Nanobody designs against an Hpt domain from Aquimarina

A phenylalanine on one helix marked this site on the Hpt domain-containing protein from Aquimarina. Around it lay a nonpolar patch bordered by acidic residues and lysines. The structures and binding outcomes here are predictions, with no affinity measurements behind them.

Target sequence: MSISYDLEKVKELAGGDESFVEILLQTFLEEIPEDLKNMSDAVAVNDAKVAYQYAHKMKPNFQLFGIDVIDHIKRIESWANEEITFDEAKVALLVVEEKAEKAIVSLRELLNK

Starting nanobody: QVQLVESGGGLVQPGGSLRLSCAASGFTSSIKLVAWFRQAPGKEREGVSWLILKPGRTTYVDSVKDRFTISRHNANNTVYLQMNMLKPEDTAIYYCAAATSVAPIIGIEYYDYWGQGTQVTVSS

Predicted complex (target, then binder):
Amino acid sequence: MSISYDLEKVKELAGGDESFVEILLQTFLEEIPEDLKNMSDAVAVNDAKVAYQYAHKMKPNFQLFGIDVIDHIKRIESWANEEITFDEAKVALLVVEEKAEKAIVSLRELLNK
Amino acid sequence: QVQLVESGGGLVQPGGSLRLSCAASGFTSSIKLVAWFRQAPGKEREGVSWLILKPGRTTYVDSVKDRFTISRHNANNTVYLQMNMLKPEDTAIYYCAAATSVAPIIGIEYYDYWGQGTQVTVSS
């Protein structure tokens, strides 16, 4: 069984409406790849403020789809407050990217069935 | 910069109707979700109605379902909340909110833009 995501919250929100689940899933798959790229680009140029913006923006999607990256997203956000180093932010980014990509691949497969 | 301006509030008798407007200006192309929230005296701000702009999907909190309708007018970047069969418990300040993502539909914390609010009072 996949452990990269959990649809319990999505299904609860949709109240049994499968077409609504599909809208939420399609929207996730449209938004997250671009937001991840923009966050990664911001980290690459040492721009903690922009990295914070994308980390914060993506957080409810990761919560909604049960993707286990919330602690790492919070670490990236804390980089903007100088609570962690640039190197620590890069480590957190790698974890977010790995787990989010697994979820994206699995969710795309789910949508295409 | 996105700015949201609500209008259309007022005093109405129980069973009456009001139509609230949320006019959006500025860089609005990034907005994906528009919502109406309300805050009754002494209570926390709560979500009422949501519009996911693509593909136009709407949803509502149970207490207003079948009484309230959220819609939009693309030509003037305005979202409306038609409120019918109003009850005293609908009395609140109504706020328009917008987000550049859809997932904020799950909670209030992640809305990027807020209006100043418009008062709705349902009283005999």

Numbering runs sequentially along each chain, without an antibody scheme. At the start, the binder's CDR2 covered target F20 and I23, while CDR3 lay across target T27, P60 and L64. Binder R57 and K32 formed salt bridges with target D17 and E31, respectively. Each design was made from the best so far, called the reference, and compared with it.

T59→S was computed to be strongly unfavorable. Binder T59 had rested against target F20, and with serine the model could not place the nanobody reliably. Serine keeps the hydroxyl but lacks the methyl group, which may have been needed against the ring.

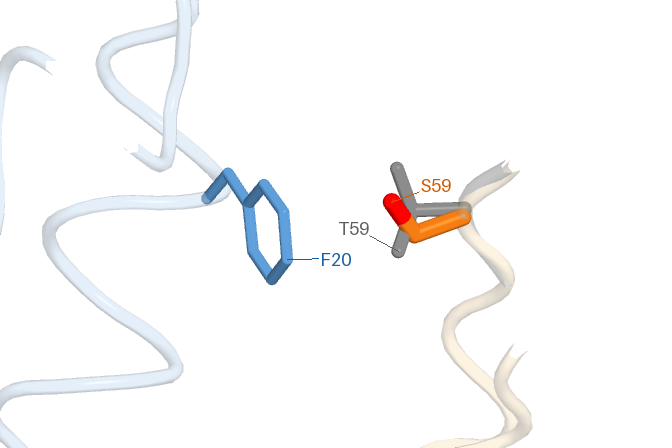
T59→S is overlaid on the earlier pose beside target F20, with the old side chain gray, the new one orange and target residues blue. In every panel, a dashed line is a polar contact in that particular model; the discussion ignores those that don't recur across predictions.

G56→S + S101→R made the nanobody much more likely to bind, by the model. Position 56 had no consistent target contact before or after. At 101, a hydrogen bond to target E31 became a salt bridge, a natural pairing for arginine. The pose shifted, binder K32 lost its own bridge to E31, and binder T59 gained a hydrogen bond to the backbone of target L13. Neither change was tested alone, and both entered the reference.

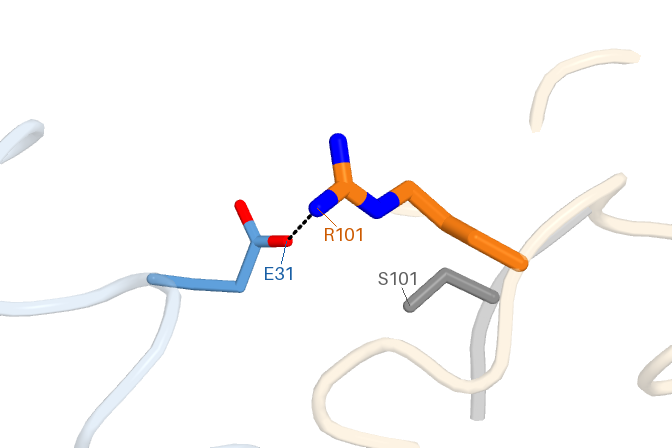
S101→R is shown with target E31, the old binder overlaid on the new pose.

R101→P + G107→D was computed to be highly unfavorable, and no dependable pose emerged. Proline removed the charge that had paired with target E31 and restricts the backbone. Aspartate put a charge where glycine had grazed target P60. Either could have disrupted CDR3.

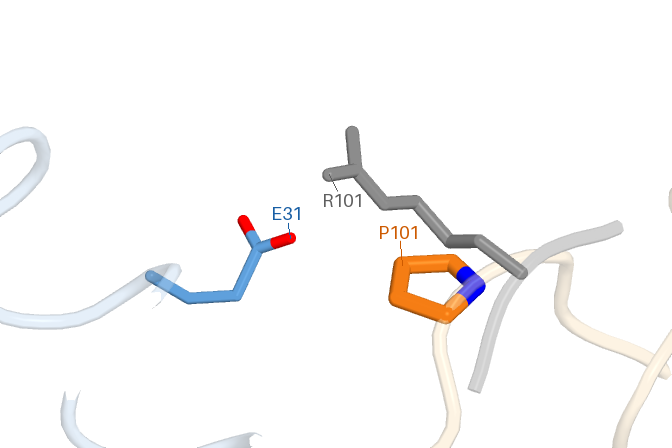
R101→P is overlaid on the earlier pose near target E31.

With R57→G, the model rated binding far less likely. The binder's arginine had formed a salt bridge with target D17, hydrogen-bonded to S19 and leaned on F20. Glycine only brushed target F20 and I23, and the pose moved. A new bridge from binder R101 to target D35 apparently did not compensate.

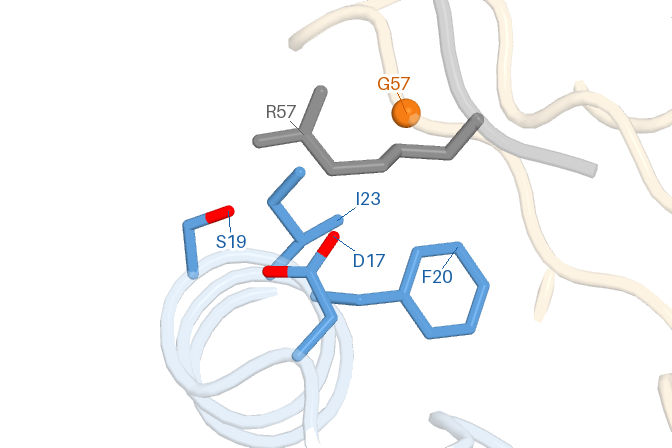
R57→G is shown with target D17, S19, F20 and I23.

R57→A was also computed to be strongly unfavorable. Alanine kept contact with target F20 but lost the polar links to D17 and S19, and the pose shifted in a similar way. Together with the glycine result, this suggested that the position needed arginine's reach and charge. R57 stayed.

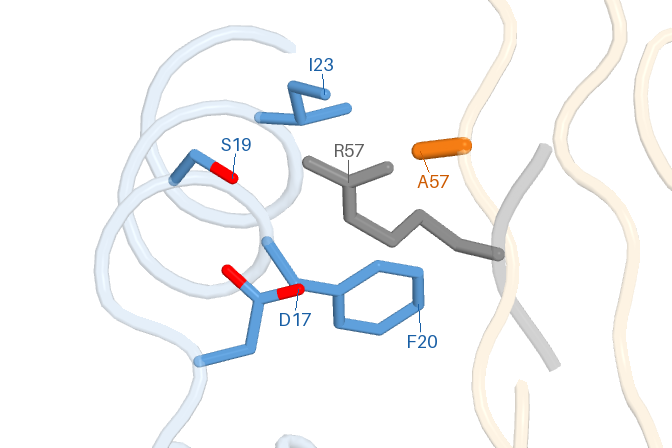
R57→A is shown beside target D17, S19, F20 and I23.

P104→L + Y110→L left the nanobody much less likely to bind, by the model, with its placement uncertain. Binder P104 had sat against target T27 and E31, while binder Y110 touched target E31 and K57 and hydrogen-bonded to D35. Leucine can supply neither that hydrogen bond nor proline's backbone restraint.

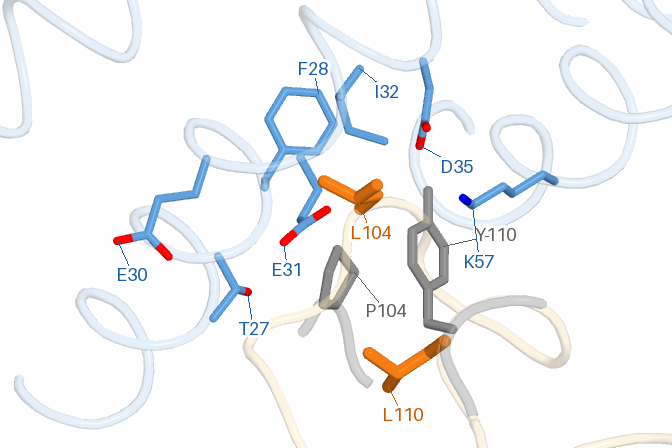
Y110→L + P104→L is overlaid on the earlier pose among target residues including T27, E31, D35 and K57.

For P104→R + Y110→F, the computed outcome was again very unfavorable. Phenylalanine kept the ring but dropped the hydroxyl suited to bonding with target D35. Arginine might have paired with target E31, but could also have been too bulky there. Without a credible pose, the cause remained open.

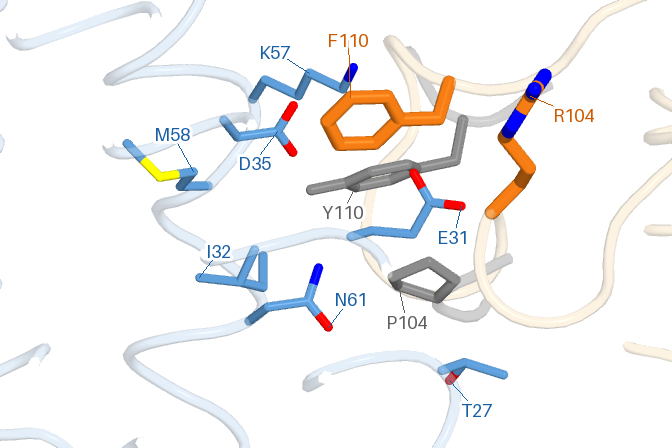
Y110→F + P104→R is overlaid on the earlier pose near target residues including T27, E31, D35 and K57.

P104→A + I106→K + Y110→N was far less likely to bind, according to the model, which settled on no clear arrangement. Binder I106 had nestled against target L13 and P60, a nonpolar setting that would poorly accommodate lysine's charge. The design also gave up the rings at binder positions 104 and 110, so no single change could be blamed.

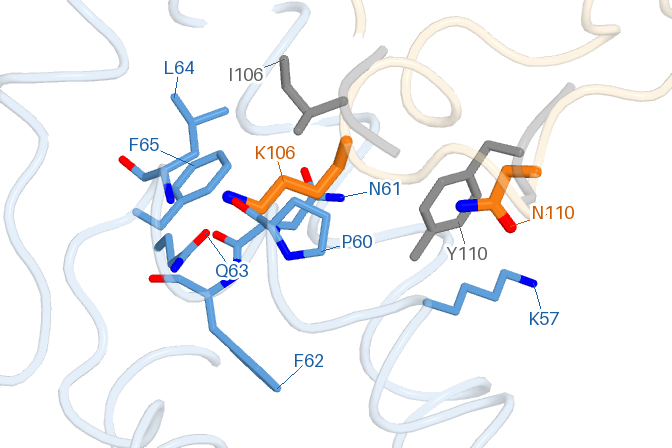
I106→K + Y110→N is overlaid on the earlier pose near target residues including K57, P60, N61 and L64.

I106→V was computed to be favorable and was carried forward. Valine kept the backbone hydrogen bond to target N61 and the contact with P60, while trading contact with L13 for N61 and L64. One carbon shorter but still branched and nonpolar, it probably fitted this part of the surface more comfortably.

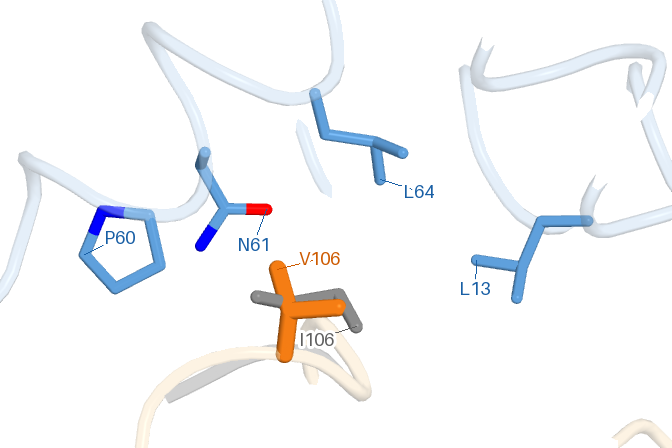
I106→V is shown with target L13, P60, N61 and L64.

T58→A + R101→N + P104→A raised the likelihood of binding, by the model, and became the reference. Position 58 stayed at the fringe of the interface. Binder N101 hydrogen-bonded to the backbone of target K57 in place of the bridge to E31, and binder A104 left target T27 and E31 to skim P60. In the shifted pose, binder K32 regained its bridge to E31 and binder I52 reached target I23 and L24. The gain belonged to the combination, but it showed that neither R101 nor P104 was indispensable.

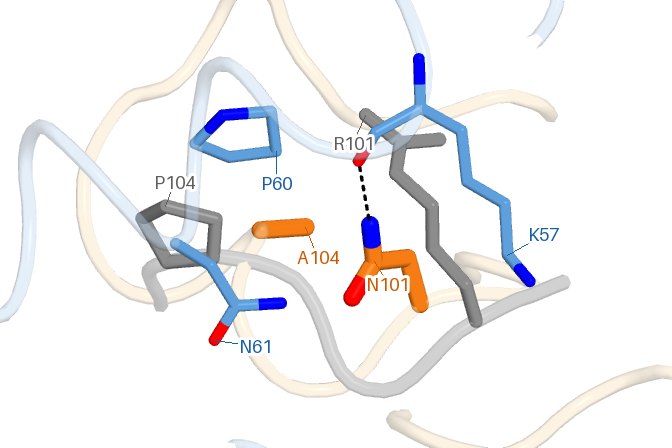
P104→A + R101→N is shown with target K57, P60 and N61, the old binder overlaid on the new pose.

P55→I + R57→L + A103→G was computed to be sharply unfavorable and yielded no trustworthy complex. Leucine could not replace the bridge to target D17, consistent with the earlier losses at binder position 57. The design also altered the proline touching target I23 and removed the methyl group facing target P60 and N61.

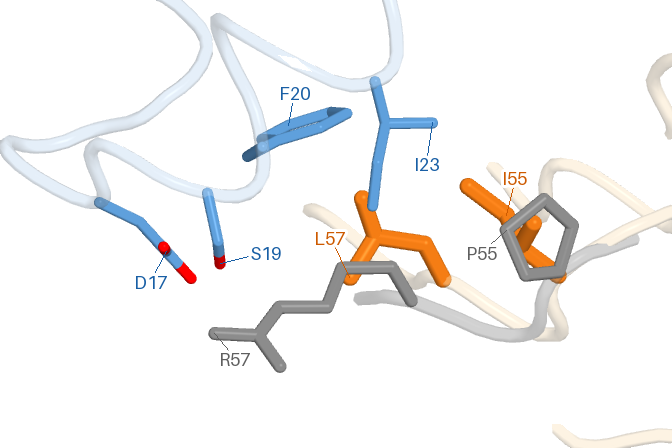
R57→L + P55→I is shown with target D17, S19, F20 and I23.

By the model, K32→V + Y110→E made binding much less likely. Valine lost the salt bridge to target E31 and found no lasting contact. Binder Y110 had by now been lying against target K59 and P60 and hydrogen-bonding to Q63. Glutamate kept only the P60 contact and formed no bridge with the nearby lysine, so both positions lost interactions.

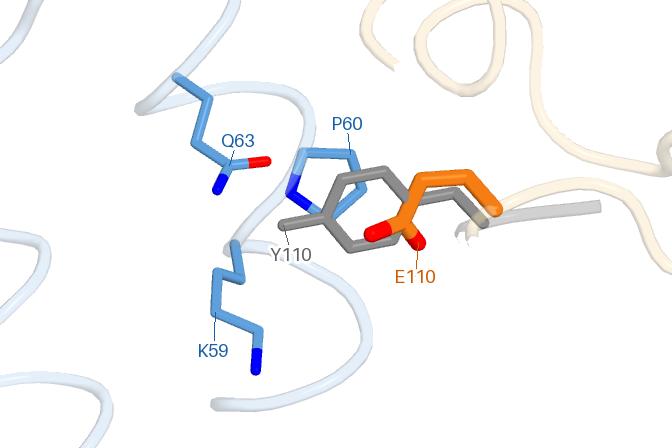
Y110→E is shown with target K59, P60 and Q63.

A58→K + T59→D + Y110→S came out as strongly unfavorable in the computation, with no reliable pose. Binder T59 had hydrogen-bonded to the backbone of target L13 and A14 while touching F20, a snug setting that probably suited aspartate's charge poorly. Serine removed the ring lying on target K59 and P60, and lysine added bulk near target D17 and F20.

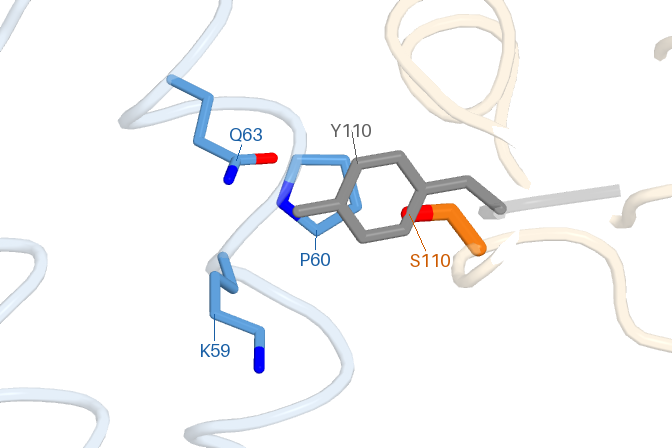
Y110→S is shown beside target K59, P60 and Q63.

A104→L + Y110→F was much less likely to bind, by the model, and its position on the target was unresolved. Phenylalanine lacked the hydroxyl for bonding to target Q63, and leucine may have crowded target P60, which alanine had only skimmed. As before, the effect of replacing the tyrosine was not isolated.

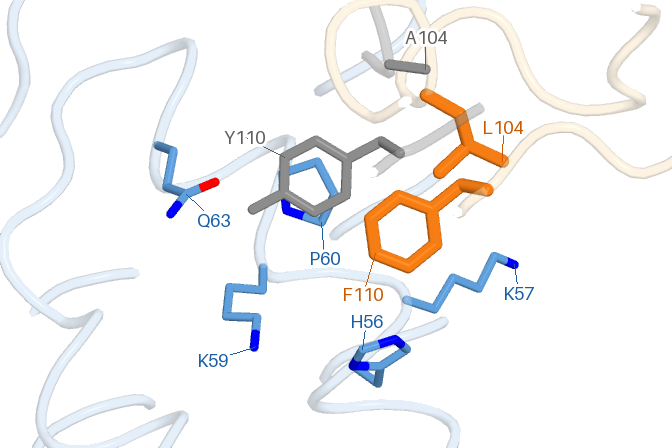
Y110→F + A104→L is shown with target H56, K57, K59, P60 and Q63.

R57→H + V102→H + V106→A was computed to be very unfavorable. Binder H57 still touched target F20 and I23, but offered D17 a hydrogen bond in place of a salt bridge. Binder H102 kept target T27 and lost L24. Binder A106 gained a backbone hydrogen bond to target K9 but lost L13 and Q63. Weaker charge pairing and thinner nonpolar coverage may both have contributed.

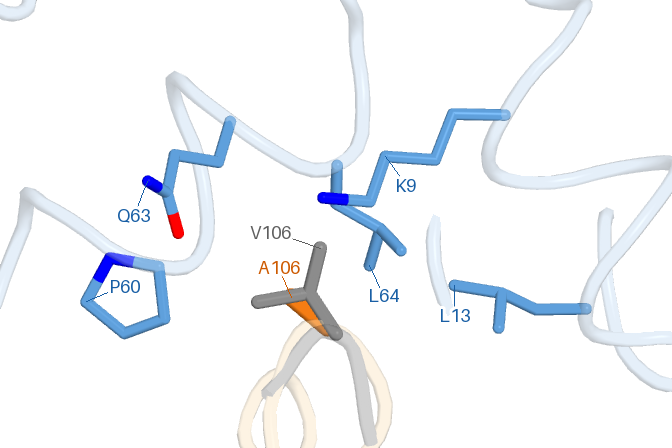
V106→A is shown with target K9, L13, P60, Q63 and L64.

T59→K + I105→L + E109→V greatly reduced the likelihood of binding, by the model. Lysine touched target L13 and F20 but lost threonine's hydrogen bonds to the target backbone. Binder I105 had spanned target L13, F20 and L64, whereas leucine reached only L13, suggesting that side-chain shape mattered here. Position 109 remained peripheral.

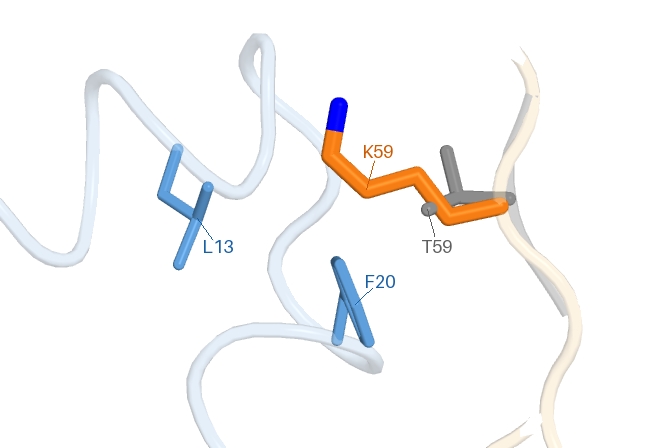
T59→K is shown with target L13 and F20, the old binder overlaid on the new pose.

The best design overall carried G56→S + T58→A + S101→N + P104→A + I106→V relative to the start. By the model, it was far more likely to bind than the starting nanobody, and its interface was predicted with confidence.

Final nanobody: QVQLVESGGGLVQPGGSLRLSCAASGFTSSIKLVAWFRQAPGKEREGVSWLILKPSRATYVDSVKDRFTISRHNANNTVYLQMNMLKPEDTAIYYCAAATNVAAIVGIEYYDYWGQGTQVTVSS

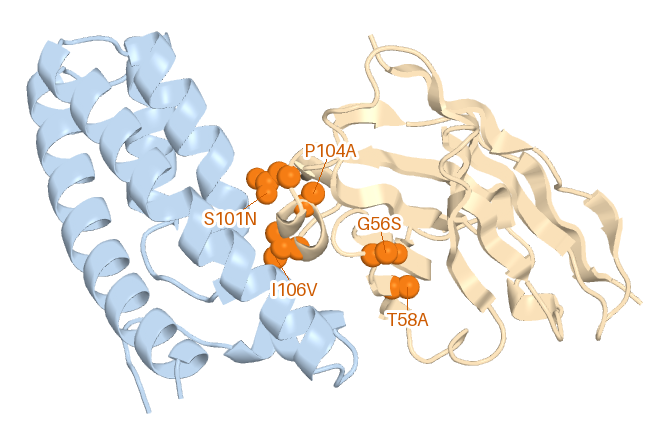
The final complex is shown with the target pale blue, the binder pale orange and side chains that differ from the start as orange spheres.

For this target, the predictions favored a close-fitting nonpolar center with polar anchors around it. The clearest preferences, from single changes, were for arginine at binder position 57 to pair with target D17, threonine at 59 beside target F20, and valine over isoleucine at 106 against target P60 and L64. Binder I52, P55, V102, A103 and I105 completed the cover over target L13, F20, I23, L24, T27 and P60. At the edges, binder K32 paired with target E31, binder N101 bonded to the backbone of target K57, and binder Y110 reached target Q63.

The predictions argued against shortening or neutralizing binder R57, or trimming T59 to serine. With less certainty, because the changes came in groups, they also disfavored charges at binder positions 59 and 106, large side chains at 104, and the loss of K32 or Y110.